The target was an HTH arsR-type domain-containing protein from Pyrobaculum.

Target sequence: MPRSKVVLEFVRGRGCVRVSDVAEAFGISRPSAARHLRKLRDAGFLRMYALGPVAYYCIGQFMESMAKHPLWGRFIEAVRRRADGRPLASIRLSKLLRAVGIEPVAVNLMTAAQLLRQMFSRCERRGKTQVCLK

Starting minibinder sequence: MEVDPDEMLSKNHLFPPDFDDMSVEEKVKYVLTKSKEDRKVIVKMMKFYAPGSSDYADLKEVVKKVEKDLKK

Predicted structure:
Amino acid sequence: MPRSKVVLEFVRGRGCVRVSDVAEAFGISRPSAARHLRKLRDAGFLRMYALGPVAYYCIGQFMESMAKHPLWGRFIEAVRRRADGRPLASIRLSKLLRAVGIEPVAVNLMTAAQLLRQMFSRCERRGKTQVCLK
Amino acid sequence: MEVDPDEMLSKNHLFPPDFDDMSVEEKVKYVLTKSKEDRKVIVKMMKFYAPGSSDYADLKEVVKKVEKDLKK
């Protein structure tokens, strides 16, 4: 069983994690992983951001922490490139997620949409495309 | 079929902030305390989230237990 200090260093290396990331990384049950993350949150080392039935545990603010994540950081940079020099960004979420190595399952689509809401003043769905206004 | 992520975000408030911290038994109890209308939406969302991710490994069991209890 990893100590909570080892779990904290794992989160620091990724910016944000879900409970399942800890469970998989350390070969422990989800309840055990959740207990570690909850202890670190209650001690003030992590911030928790709930997205429906799942939570992200982050070193700091959600957007800044996600930008340091190995995969979500690539997603964020890809979105920024699509918006660069333009008043609007057109983003096909499933296609972009796959391109950066993120499976476009429900949790990841919801996470991507939440990130867009923090990056843009508004987004509007047009078919399979999110059209976002700076 | 793609998920509509904006619809999902609009319904996330039906889950308490600490839902992911709950055991299967605690999740079942939470869902069963909700109104009939809210329970239907929560179950639908959990069925939607359950496939394809280890994040949702317990949600399939939660749905099964809730649906069994509602048949009473």

Every structure and binding effect described here was predicted by computation, not measured.

## Mutant 1

E2I/F15W was predicted to diminish binding relative to the starting design, the first template. In a binder loop, W15 lay against the target's G52 and P53 just as phenylalanine had, so the larger ring found no new partner. I2 only grazed the target's R125. These contacts did not explain the setback.

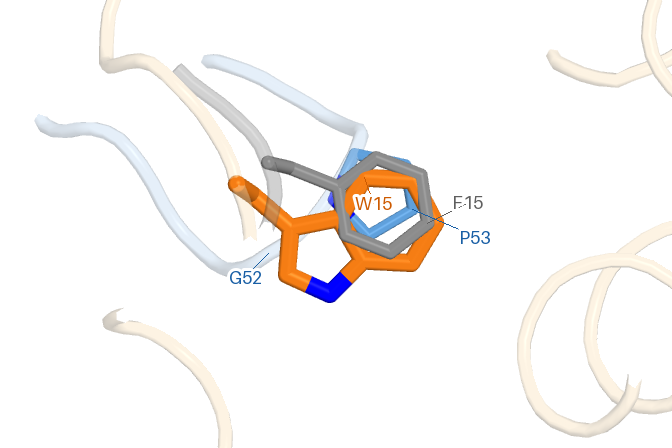
F15W beside target G52 and P53, with the old side chain gray, the new one orange and target residues blue. Dashes in these pictures mark polar contacts in a single prediction; only those that persist from model to model count as bonds in the text.

## Mutant 2

E2D/D20E was predicted to boost binding and became the template. Loop residue D20 had formed a salt bridge with the target's R30, touched V54 and A55, and hydrogen-bonded to the A55 backbone. The longer E20 instead rested against V19 and A55. D2 hardly reached the target, but the binder's M1 gained a backbone hydrogen bond to target R125, and its F48 met target M110. The benefit may have come from these scattered adjustments, and neither mutation could be credited alone.

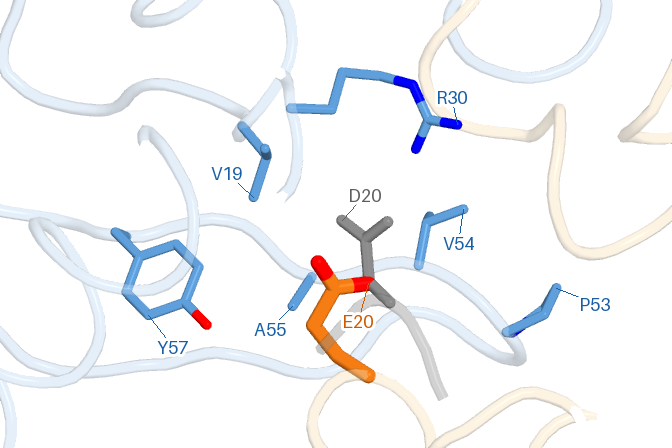
D20E with target V19, R30, V54 and A55.

## Mutant 3

With L9Y/F48Y, predicted binding diminished. L9, in the binder's first helix, had nestled among the target's L51, M110, A113, Q114 and R117, whereas tyrosine kept only Q114 and R117. In the third helix, Y48 retained target A106 but lost M110. The more polar rings probably suited this largely nonpolar patch less well.

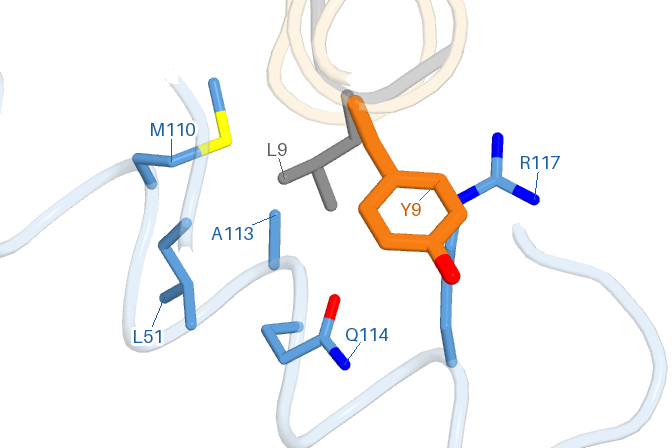
L9Y with target L51, M110, A113, Q114 and R117.

## Mutant 4

M1E left predicted binding essentially unchanged and was not kept. The terminal methionine had touched the target's L109 and made a backbone hydrogen bond to R125, while glutamate found no lasting partner. A new salt bridge from binder D2 to target R125 may have compensated.

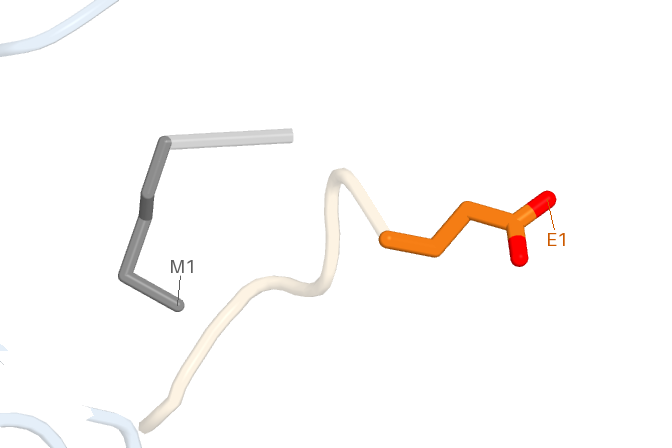
M1E, with the old binder laid onto the new pose and no target residue near enough to draw.

## Mutant 5

D6H/L9M/D21E/F48K was predicted to make little difference to binding, so the template stayed. In the first helix, H6 traded a salt bridge and backbone hydrogen bond with the target's R117 for a hydrogen bond to Q130. The flexible, nonpolar M9 kept all of leucine's partners except L51. Loop residue E21 preserved a salt bridge to target R41 and added a hydrogen bond to Y57, while K48 lost target M110 and merely brushed A106. Gains and losses may have cancelled.

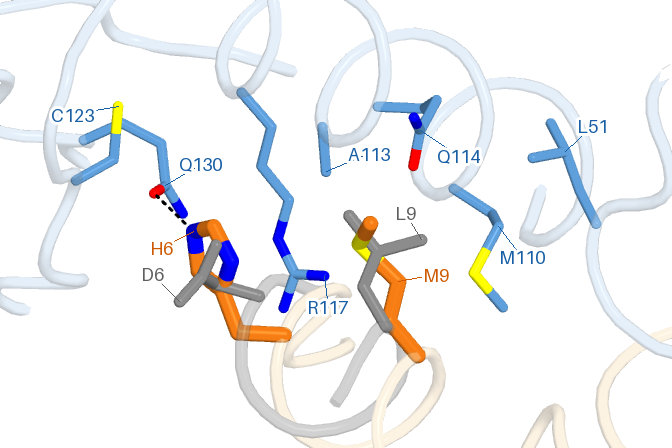
L9M and D6H with target M110, A113, Q114, R117 and Q130.

## Mutant 6

D6S/L9F/F19Y/Y49F was predicted to diminish binding sharply. In the template, D6 and L9 had engaged the target helix bearing R117, F19 had touched target P53, and Y49 had reached from the third helix to target P53, V54, V107 and M110. The mutant could not be placed reliably on the target, leaving its new contacts and the responsible mutations unknown.

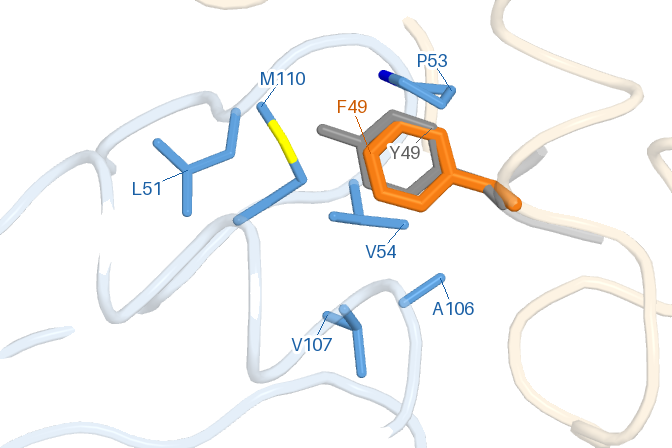
Y49F with target P53, V54, V107 and M110.

## Mutant 7

L9A/E20K diminished predicted binding. Of leucine's broad footprint on the target, the small A9 retained only A113. K20 touched the target's A55 and hydrogen-bonded to Y57, but brought a positive charge close to R38. Lost packing and charge repulsion were both plausible causes.

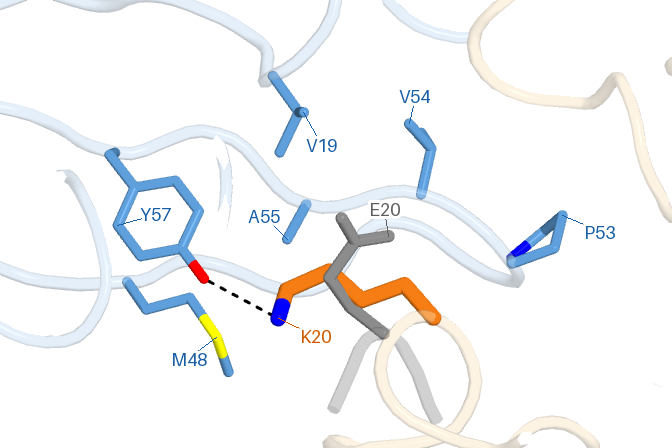
E20K with target V19, V54, A55 and Y57.

## Mutant 8

For N12E/F48Y/Y49R/S54F, the prediction was greatly diminished binding. The binder's N12 had lain against target G52, its F48 and Y49 had covered the nonpolar surface around target M110, and its S54 had made only glancing contact. No dependable model of the new complex emerged. Putting charged arginine into a hydrophobic site may have been costly, although that mutation was not isolated.

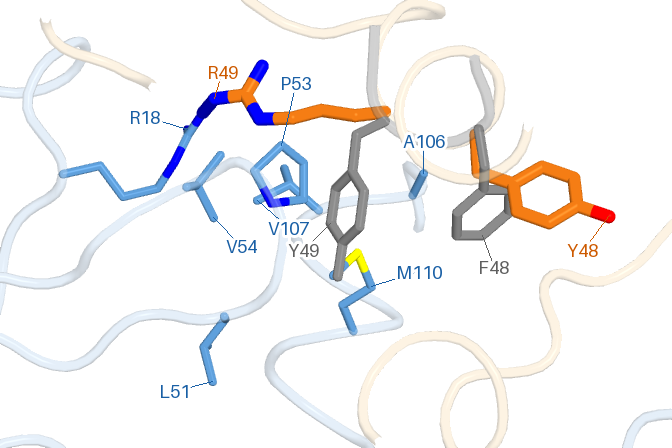
Y49R and F48Y with target P53, V54, A106, V107 and M110.

## Mutant 9

Y49W/S54Y was expected to diminish binding. W49 kept tyrosine's partners and added the target's L51, and loop residue Y54 leaned on target R30, which serine had only skimmed. The backbone hydrogen bond from binder M1 to target R125 disappeared, but the contacts offered no clear explanation. Touching more of the target did not guarantee a better prediction.

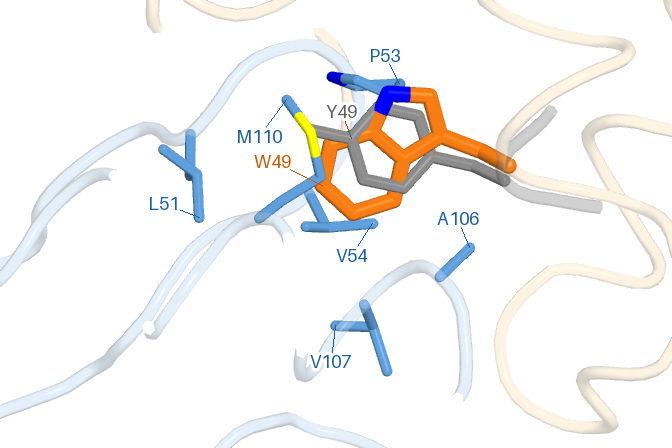
Y49W with target L51, P53, V54, V107 and M110.

## Mutant 10

D58N had no appreciable effect on predicted binding and was set aside. In the fourth helix, D58 had scarcely reached the target's R30, and neutral asparagine made no persistent contact. This peripheral charge seemed dispensable, even though binder D55 also lost some contact with target R18 and S20.

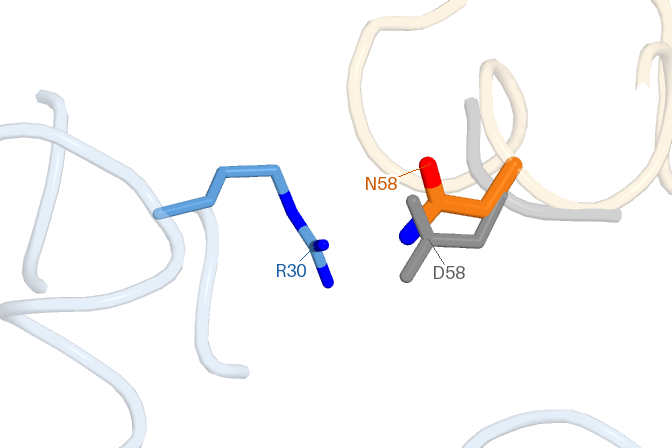
D58N with target R30.

## Mutant 11

L9V/S10P/F15Y/D55Y was predicted to diminish binding severely. Loop residue D55 had formed a salt bridge with the target's R18 and hydrogen bonds with S20. The binder's L9 and F15 had supplied nonpolar contacts, while its S10 had grazed target R117. The new arrangement was too uncertain to interpret. In principle, tyrosine cannot replace a salt bridge, and proline and valine could both have destabilized the first helix.

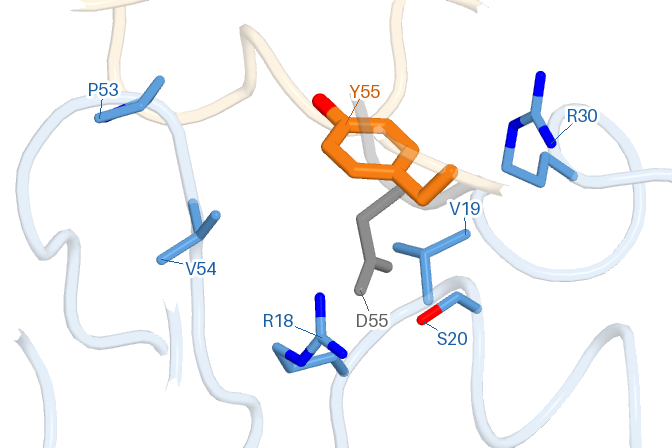
D55Y with target R18, S20 and R30.

## Mutant 12

After L9I/D58E, modelled binding diminished. Isoleucine, which branches closer to the backbone than leucine, lost the target's L51 but kept the other partners. E58 gained a salt bridge to target R30, while nearby binder D55 lost its hydrogen bonds to target S20 and its packing against R18. The new charge pair apparently did not make up for the losses.

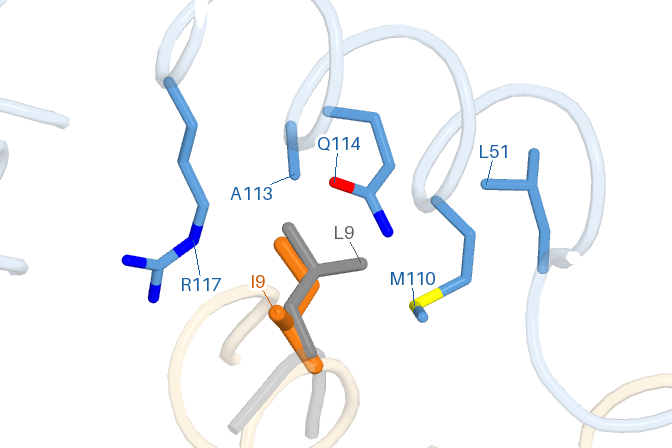
L9I with target L51, M110, A113, Q114 and R117.

## Mutant 13

P17T was predicted to leave binding about the same and was not adopted. Proline and threonine both made only faint contact with the target's M48 and A50, suggesting that this loop position contributed little to the interface.

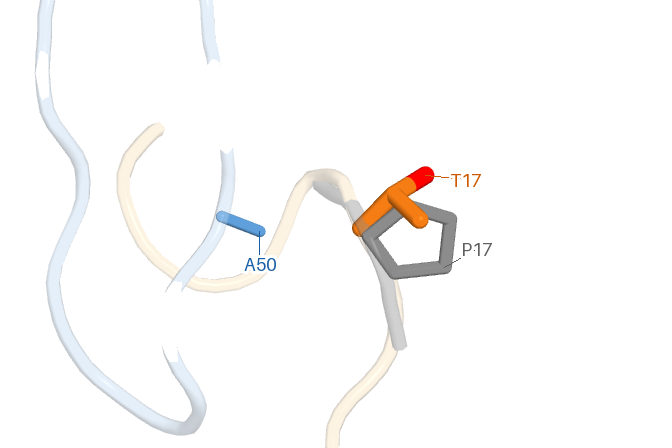
P17T with target A50.

## Mutant 14

F15M/Y56S greatly diminished predicted binding. Both mutations removed aromatic rings from binder loops: F15 had covered the target's G52 and P53, and Y56 had covered its V54 and V107. No trustworthy bound structure was obtained, but one or both rings probably helped seat the binder on this nonpolar surface.

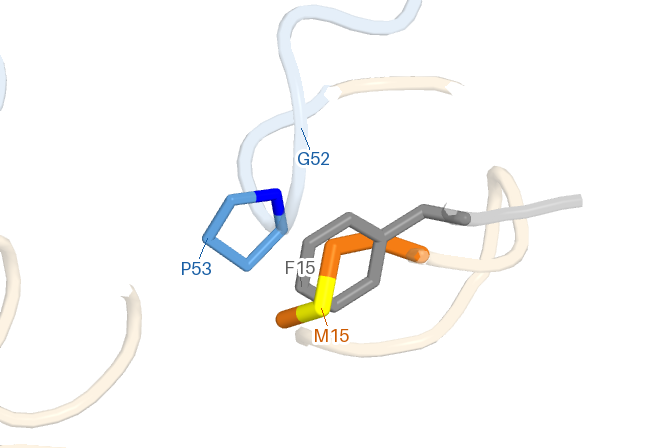
F15M with target G52 and P53.

## Mutant 15

D4A/F19R/E20K/Y56F was predicted to diminish binding steeply. Among these loop residues, D4 had touched target R125, and the others had lain against the target's nonpolar V19, P53, V54, A55 and V107. The mutant's placement was unreliable. Removing acids and adding bases may have been unfavorable opposite a target face carrying R30, R38 and R41.

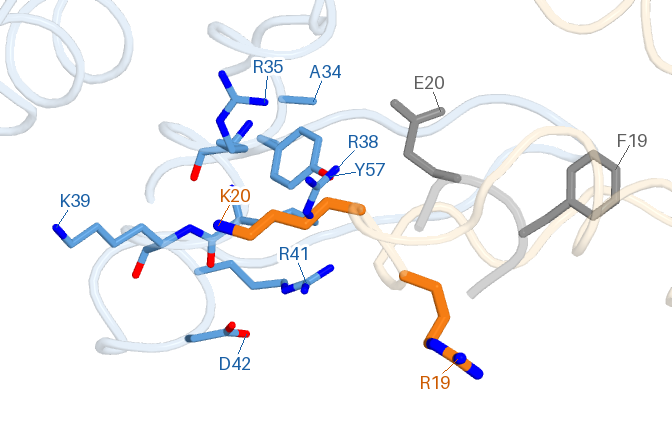
E20K and F19R, with the mutant laid onto the template's pose, near target R35, R38, R41 and Y57.

## Mutant 16

M1E/D6F/S10N/N12V boosted predicted binding and became the template. F6 gave up aspartate's polar bonds to the target's R117 and spread its ring across A113, L116, R117, C123 and Q130. Further along the first helix, N10 hydrogen-bonded to target R117, which serine had hardly reached, and V12 added target L51 to the existing G52 contact. E1 lost target L109 but hydrogen-bonded to S94.

Broader nonpolar packing plausibly outweighed the losses, which included the salt bridge from binder D55 to target R18. M1E alone had been neutral, pointing toward the helix mutations without singling one out.

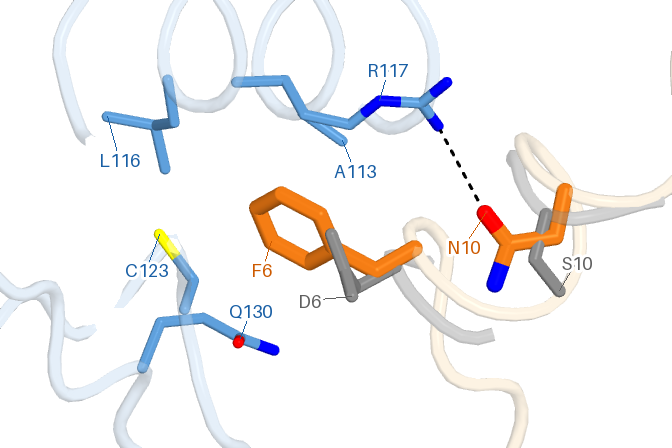
D6F and S10N with target A113, L116, R117, C123 and Q130.

## Mutant 17

Y49F produced no real change in predicted binding, and tyrosine stayed. Phenylalanine lost the hydrogen bond to the target's L51 backbone, kept P53, V54, V107 and M110, and added A106. The ring therefore seemed to matter more than the hydroxyl. Y49F alone was also unlikely to explain mutant 6, although the template there was different.

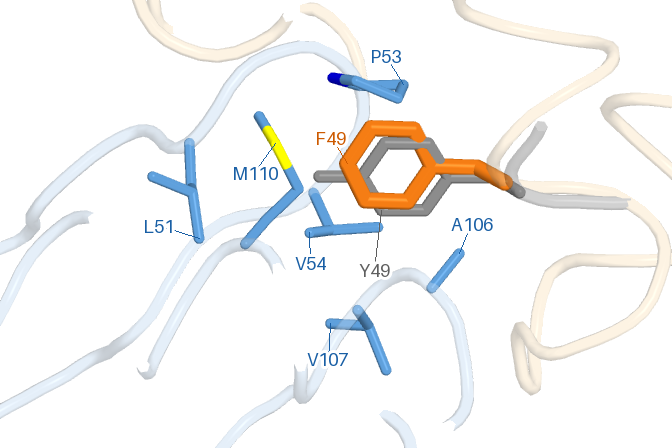
Y49F with target L51, P53, V54, A106, V107 and M110.

## Mutant 18

P5L was predicted to boost binding and was carried forward. Near the start of the first helix, leucine touched the target's L109 and A113, just as proline had, while binder D4 lost contact with target R125. The partners alone did not explain the gain. Leucine may have filled the same hydrophobic space more fully or better suited the helix.

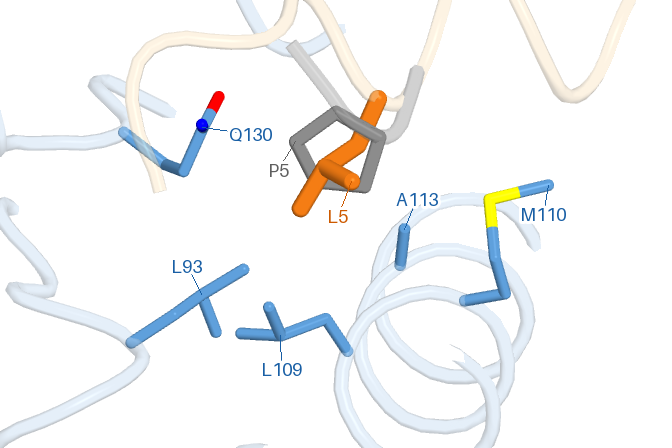
P5L with target L93, L109, M110 and A113.

## Mutant 19

With M46L/S53D, predicted binding held about level, and the template was retained. Unlike methionine, L46 reached from the third helix to the target's P53, whereas loop position 53 of the binder stayed out of steady contact. A salt bridge from binder E20 to target R30, present in this template, was lost and may have offset the added packing.

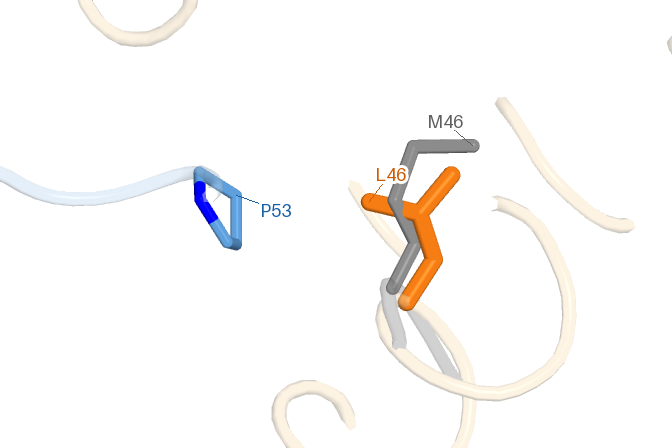
M46L with target P53.

## The final design

Mutant 18 was the best design overall. Its accumulated mutations, M1E/E2D/P5L/D6F/S10N/N12V/D20E, were predicted to boost binding greatly over the start, and its interface was modelled with confidence.

Final sequence: EDVDLFEMLNKVHLFPPDFEDMSVEEKVKYVLTKSKEDRKVIVKMMKFYAPGSSDYADLKEVVKKVEKDLKK

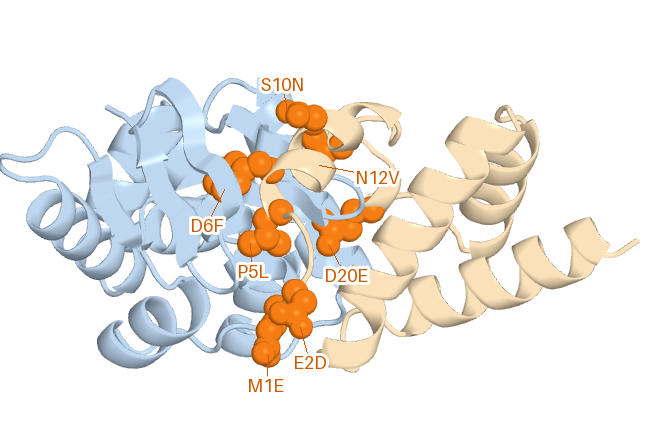
The final complex, with the target pale blue, the binder pale orange and side chains that differ from the start as orange spheres.

## What the predictions favored

The predictions favored a hydrophobic face on the binder's first helix, with L5, F6, M8 and L9 against the target helix spanning L109 to R117, and V12 against target L51 and G52. Only P5L was shown to help on its own. Leucine was the safest choice at position 9: methionine appeared in a neutral mutant, while smaller, beta-branched or aromatic replacements appeared only in poorer ones, always alongside other mutations.

The binder's aromatic F15, F19, F48, Y49 and Y56, together with L59, covered the target's G52 to V54 segment and neighboring A106, V107 and M110. Tyrosine and phenylalanine served about equally at position 49. Around this core, N10 hydrogen-bonded to target R117, and acidic side chains met arginines: in the final model, E20 and D55 paired with target R30, and D21 with target R38.

On the evidence of combined mutations, the predictions argued against positive charges at binder positions 19, 20 and 49, removing the rings at 15 and 56 together, enlarging 15 or 49 to tryptophan, and placing proline in the middle of the first helix.